# Tuning a minibinder against phosphopantetheine adenylyltransferase

The surface this binder covers is a largely hydrophobic patch, formed by a loop and the helix that follows it, beside a strand bearing acidic side chains. It belongs to phosphopantetheine adenylyltransferase from a Nitrososphaeria archaeon.

Target sequence: MYAVDFEEELKTPLPAERKYNRVCLGGTFDVIHYGHLALLLTAFRNGKKVTIGVTSDEFAKKLGKTHDVKPYNERISNLKKILEKYGWIDDATIVKLDDPYGPAVTDAIMEAIVVSPFTAFRALEINTIRAESLMKPLDVIECPLILAEDGKPISSSRIIKGEVTPEGRLVRS

Starting minibinder, 83 residues: MRKTGPAKEIAYIINVNEEDKEKMIKLLKEIIEKTKDEEVREEAKEILKEVEESGEEYALVVFYFLDGSIELFFFPAEYYNDN

At the outset, the binder's Phe63, Phe73 and Phe75 gather around target Pro117, its Tyr79 and Tyr80 lean on target Phe118, and its Ala7 pairs backbone to backbone with target Val140.

All structures and binding effects described here are computed predictions, not laboratory measurements. Each mutant carries substitutions in the binder and is compared with the baseline, the best design so far.

## Histidine in place of Asn81

Q: Should I expect histidine in place of Asn81 to boost binding?

A: No, expect no real change. Either side chain only grazes the target around Leu63 and Lys65, so there seems little to gain or lose. Asn81 stays.

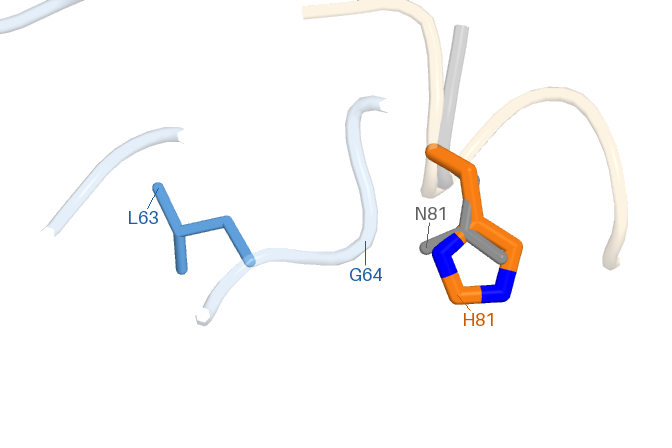
Histidine in place of Asn81 near target Leu63 and Gly64, with the old side chain gray, the new one orange and target residues blue. These views use one predicted model apiece and draw its polar contacts as dashes; some don't hold up in repeat predictions, and the text doesn't count them.

## Threonine in place of Asn83

Q: With threonine in place of Asn83, is binding tightened or loosened?

A: Seemingly neither, in the prediction. The binder's terminal residue trades contact with target Phe118 for a backbone hydrogen bond to target Lys65, perhaps an even exchange. The baseline stands.

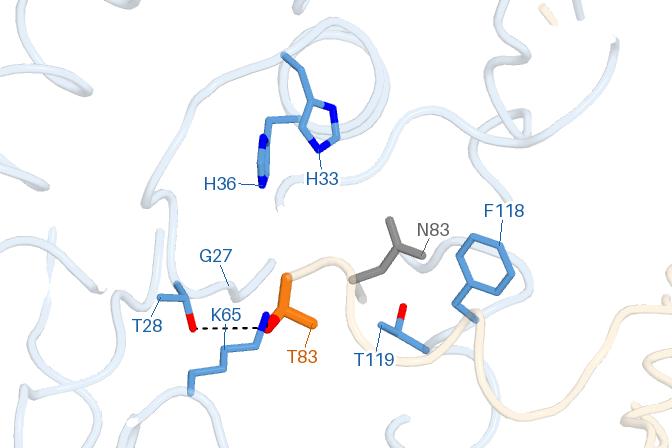
Threonine in place of Asn83, with target residues including Lys65, Phe118 and Thr119.

## Isoleucine in place of Arg2, valine in place of Tyr12

Q: What would you expect isoleucine in place of Arg2 and valine in place of Tyr12 to do to binding, if anything?

A: Probably strengthen it, by a large predicted margin. Arg2 has no stable partner, whereas Ile2 nestles among target Phe6, Glu9, Thr42, Arg45 and Pro144. Nearby, the binder's Lys3 and Gly5 gain backbone hydrogen bonds to target Asn46, and Lys3 meets target Glu142.

On the binder's first strand, Tyr12 touches target Phe121, while the compact Val12 also reaches target Ala120 and Leu124. Both substitutions plausibly bury more hydrophobic surface, but their contributions cannot be separated. Both enter the baseline.

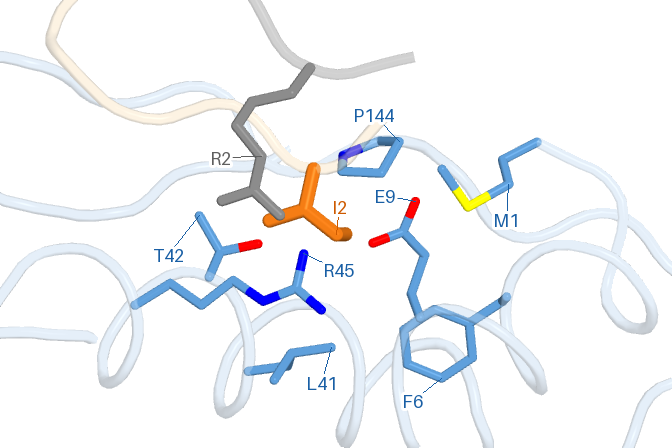
Isoleucine in place of Arg2, with target residues including Phe6, Glu9, Thr42, Arg45 and Pro144.

## Isoleucine in place of Thr4

Q: Could isoleucine in place of Thr4 weaken the interaction?

A: Yes, it is predicted to weaken it greatly. Thr4 only brushes target Asn46, and Ile4 finds no lasting contact. The binder shifts, and its Ile2 loses target Phe6, Glu9 and Thr42. Threonine may help shape the loop that positions Ile2, and it stays.

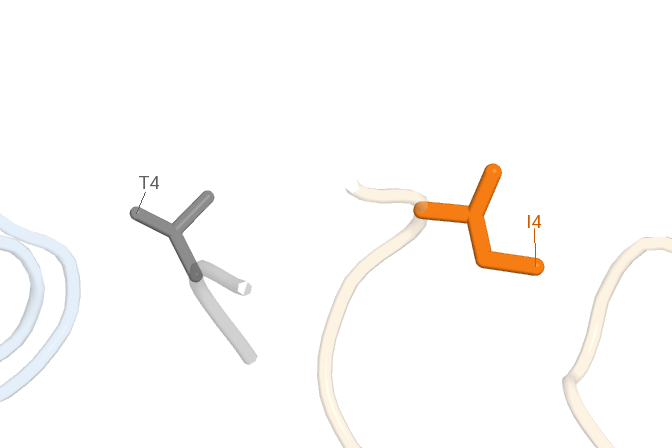
Isoleucine in place of Thr4, with the old binder laid onto the new pose and no target residue near enough to draw.

## Lysine in place of Ile10

Q: Should I expect lysine in place of Ile10 to boost binding?

A: No, expect a decline. Ile10, on the first strand, rests against target Ala120 and Leu124. Lysine instead forms a salt bridge with target Glu125, and the binder sits differently. The charge pair apparently cannot replace the hydrophobic fit, so Ile10 remains.

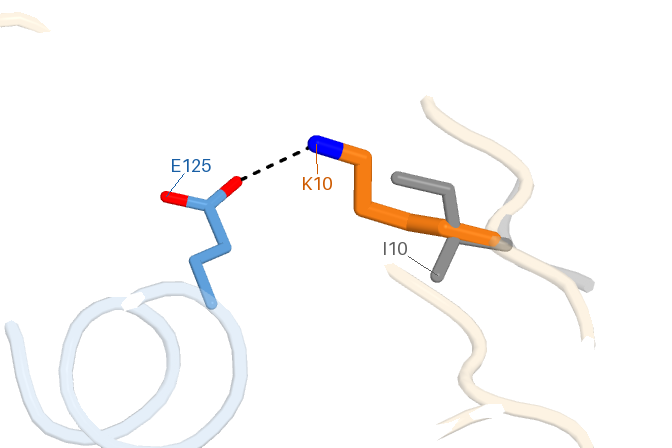
Lysine in place of Ile10 near target Glu125, with the old binder laid onto the new pose.

## Methionine in place of Phe63

Q: With methionine in place of Phe63, is binding tightened or loosened?

A: Loosened a great deal, by the look of the model. From the second strand, Phe63 presses on target Val115, Pro117 and Glu142. Methionine meets target Phe121 and Leu124 in a different binding arrangement. A flexible chain may not seat the sheet as the flat ring does. Phe63 is kept.

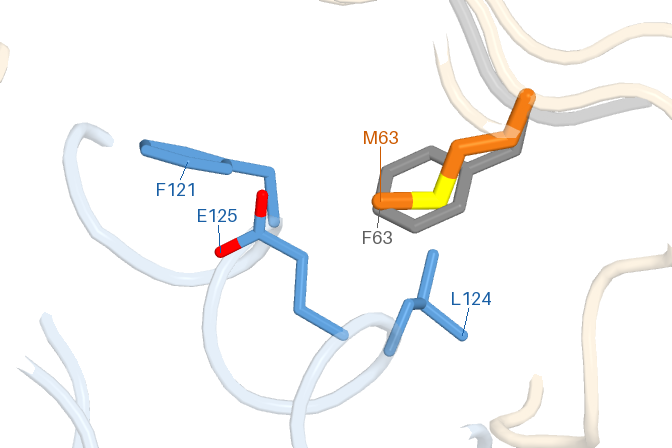
Methionine in place of Phe63 near target Phe121, Leu124 and Glu125, with the old binder laid onto the new pose.

## Phenylalanine in place of Tyr79

Q: What would you expect phenylalanine in place of Tyr79 to do to binding?

A: Probably weaken it, and the predicted loss is large. Both rings lie against target Phe118, yet elsewhere the binder's Ile2 loses target Arg45, and its Lys3 loses target Asn46 and Glu142. The local contacts do not explain why this loop's hydroxyl matters. Tyr79 stays.

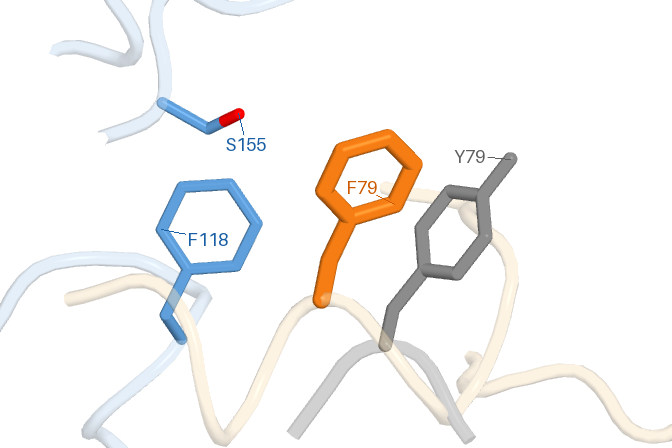
Phenylalanine in place of Tyr79, with target Phe118 and Ser155.

## Valine in place of Ile10, lysine in place of Arg41

Q: Could valine in place of Ile10, together with lysine in place of Arg41, weaken the interaction?

A: Unlikely; predicted binding stays similar. Position 10 exchanges target Ala120 and Leu124 for target Val140, keeping hydrophobic company. Position 41, on the binder's second helix, makes no consistent target contact either way. Neither substitution is adopted.

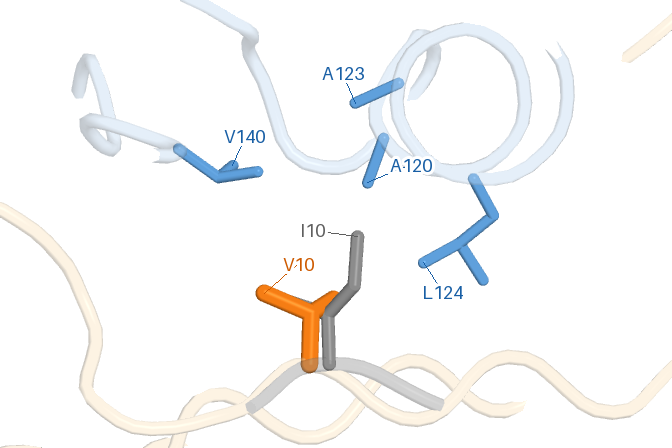
Valine in place of Ile10, with target Ala120, Ala123, Leu124 and Val140.

## Valine in place of Tyr80

Q: Should I expect valine in place of Tyr80 to boost binding?

A: Yes, a boost is predicted. Tyr80 leans on target Phe118, whereas Val80 settles against target Phe121. The binder's neighboring Asn81 now touches that ring too and forms a backbone-to-backbone hydrogen bond with target Phe118. The smaller side chain may let the loop draw closer. Val80 joins the baseline.

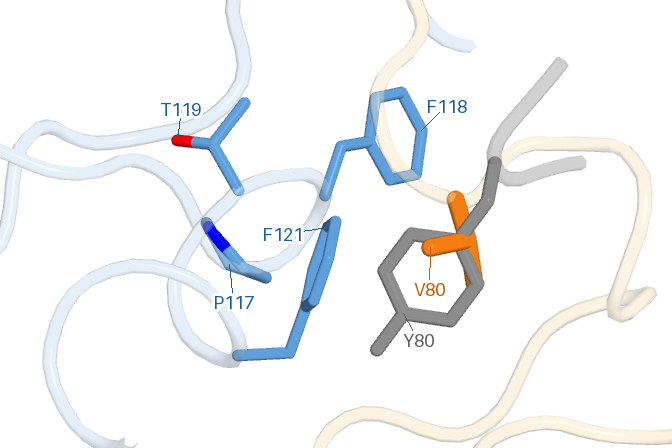
Valine in place of Tyr80, with target Pro117, Phe118, Thr119 and Phe121.

## Tyrosine in place of Phe63

Q: With tyrosine in place of Phe63, is binding tightened or loosened?

A: Sharply loosened, going by the prediction. Tyrosine keeps target Glu142 but loses target Val115 and Pro117, and the binder's Ile2 and Lys3 lose contacts too. The added hydroxyl may be hard to accommodate on this nonpolar spot. Phe63 stays.

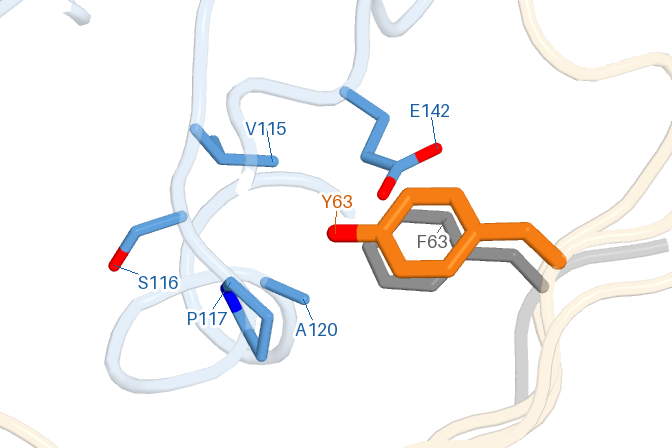
Tyrosine in place of Phe63, with target residues including Val115, Pro117 and Glu142.

## Glycine in place of Asn81

Q: What, if anything, would you expect glycine in place of Asn81 to do to binding?

A: Probably strengthen it, according to the model. Contact with target Phe121 disappears, but the backbone hydrogen bond to target Phe118 survives. Glycine allows backbone angles that other residues find costly, so the loop may make this bond with less strain. Gly81 is carried forward.

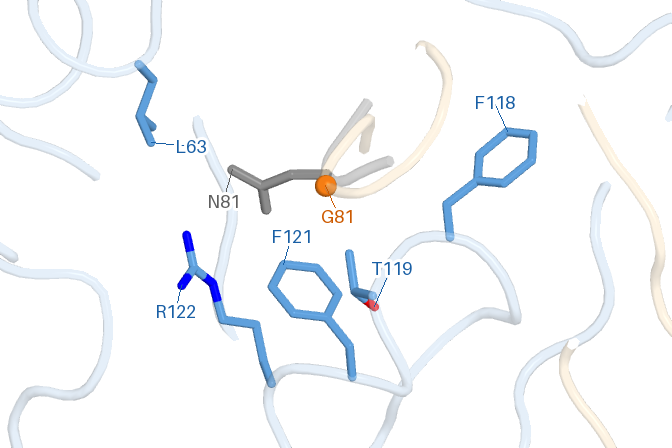
Glycine in place of Asn81, with target residues including Phe118, Thr119 and Phe121.

## Aspartate in place of Pro6

Q: Could aspartate in place of Pro6 weaken the interaction?

A: Yes, a severe weakening is predicted. Pro6 sits against target Lys19 and Asp139, but the mutant cannot be placed reliably, so its contacts are unknown. Lost loop rigidity or repulsion from target Asp139 could be responsible. Pro6 remains.

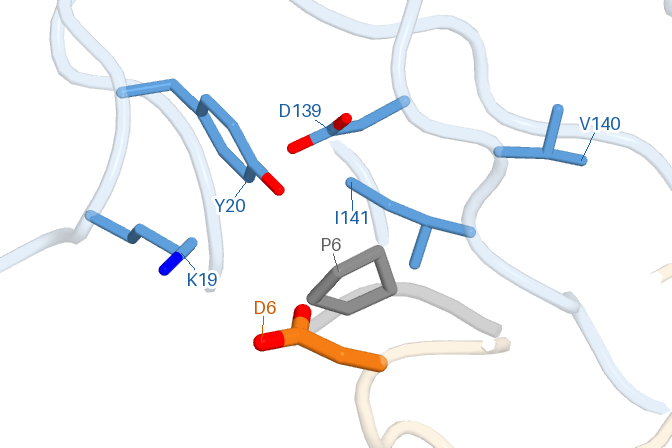
Aspartate in place of Pro6, with the mutant laid onto the earlier pose near target residues including Lys19 and Asp139.

## Glutamate in place of Asp82

Q: Should I expect glutamate in place of Asp82 to boost binding?

A: No, expect about the same. Asp82, in the binder's tail, skims target Ser116, Phe118, Thr119 and Ser155. The longer glutamate rests on target Phe118, but an acidic side chain probably gains little from an aromatic ring. The baseline is unchanged.

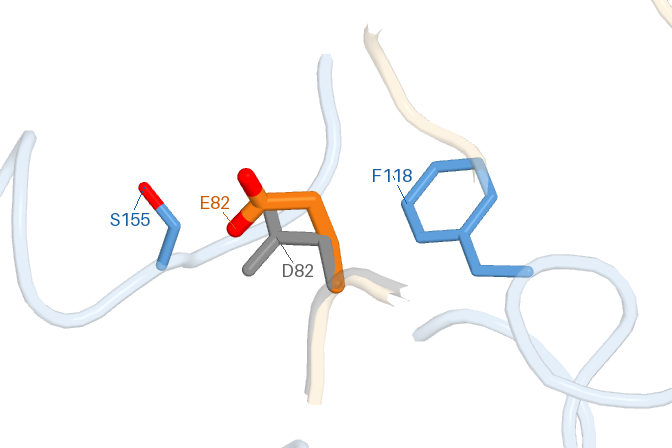
Glutamate in place of Asp82, with target Phe118 and Ser155.

## Isoleucine in place of Gly81

Q: With isoleucine in place of Gly81, is binding tightened or loosened?

A: Loosened, by the look of the prediction. The backbone hydrogen bond to target Phe118 is lost, and no stable contact replaces it. Beta-branched isoleucine may resist a shape that asparagine tolerates and glycine adopts easily. Gly81 stays.

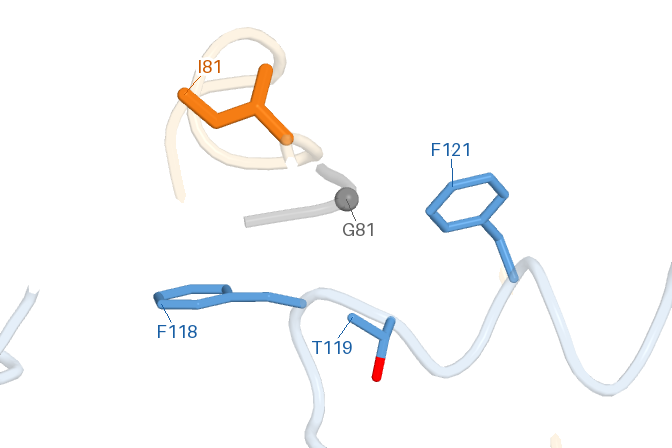
Isoleucine in place of Gly81, with target Phe118, Thr119 and Phe121.

## Tyrosine in place of Pro6

Q: What would you expect tyrosine in place of Pro6 to do to binding?

A: Probably weaken it, with a steep predicted drop. Tyrosine keeps target Lys19, leaves Asp139, reaches Tyr20 and Ile141, and hydrogen-bonds to Asn46. Despite new contacts at the binder's tip, its Ile2 loses target Thr42 and Arg45, and its Lys3 loses the bond to target Asn46. As with aspartate, the loop may miss proline's stiffness. Pro6 is retained.

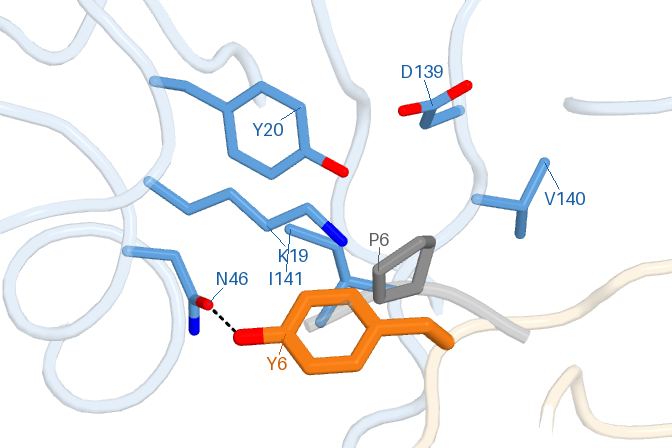
Tyrosine in place of Pro6, with target residues including Lys19, Tyr20, Asn46 and Ile141.

## Tyrosine in place of Ile2, lysine in place of Phe65

Q: Could tyrosine in place of Ile2, together with lysine in place of Phe65, weaken the interaction?

A: Yes, weaker binding is expected. Tyr2 keeps most of isoleucine's partners, adds target Met1 and Leu41, and hydrogen-bonds to target Thr42 and the backbone of target Ala38. However, the binder's Lys3 and Gly5 lose their bonds to target Asn46. Position 65 only grazes target Glu142 either way. The larger ring may displace the loop, or lysine may unsettle the second strand, so neither can be blamed alone. Both are dropped.

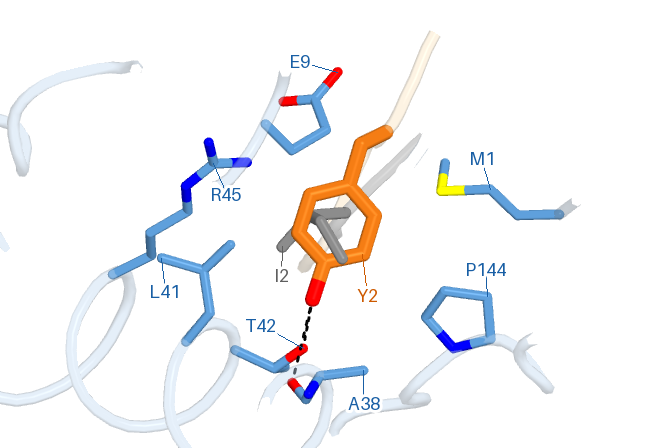
Tyrosine in place of Ile2, with target residues including Ala38, Leu41, Thr42 and Arg45.

## The best design

The best design has isoleucine in place of Arg2, valine in place of Tyr12, valine in place of Tyr80 and glycine in place of Asn81. It is predicted to bind far better than the start, with a confidently modelled interface.

Final sequence: MIKTGPAKEIAVIINVNEEDKEKMIKLLKEIIEKTKDEEVREEAKEILKEVEESGEEYALVVFYFLDGSIELFFFPAEYVGDN

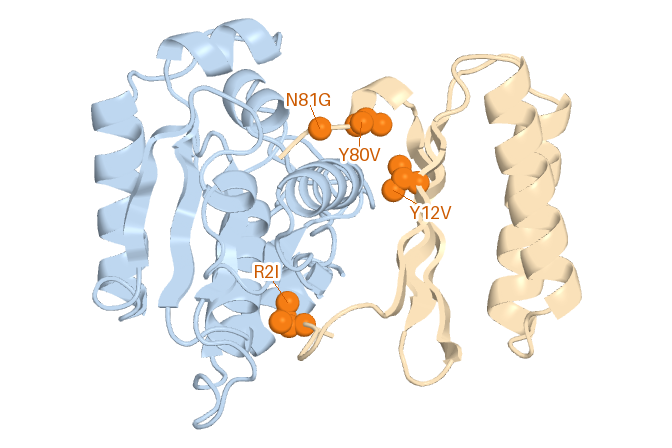
The whole final complex, with the target pale blue, the binder pale orange and side chains that differ from the start as orange spheres.

## What this target wants

The predictions favor a hydrophobic sheet flanked by closely fitted loops. The binder's Phe63, Phe73 and Phe75 cover target Pro117, with phenylalanine preferred at 63 over methionine or tyrosine. Aliphatic side chains at binder positions 10 and 12 suit the patch around target Leu124 and Val140.

At the binder's N-terminus, they favor Ile2 near target Phe6 and Pro144, though its gain is seen only alongside Val12. Thr4 and Pro6 appear to support the loop that hydrogen-bonds to target Asn46 and Val140. At the other end, they favor tyrosine at 79, a compact valine at 80 and glycine at 81, against target Phe118 and Phe121.

They argue against lysine at binder position 10, isoleucine at 4 or 81, replacing Pro6, and removing the hydroxyl of Tyr79. Extra side-chain contacts look like a poor trade when they cost the backbone hydrogen bonds to target Asn46.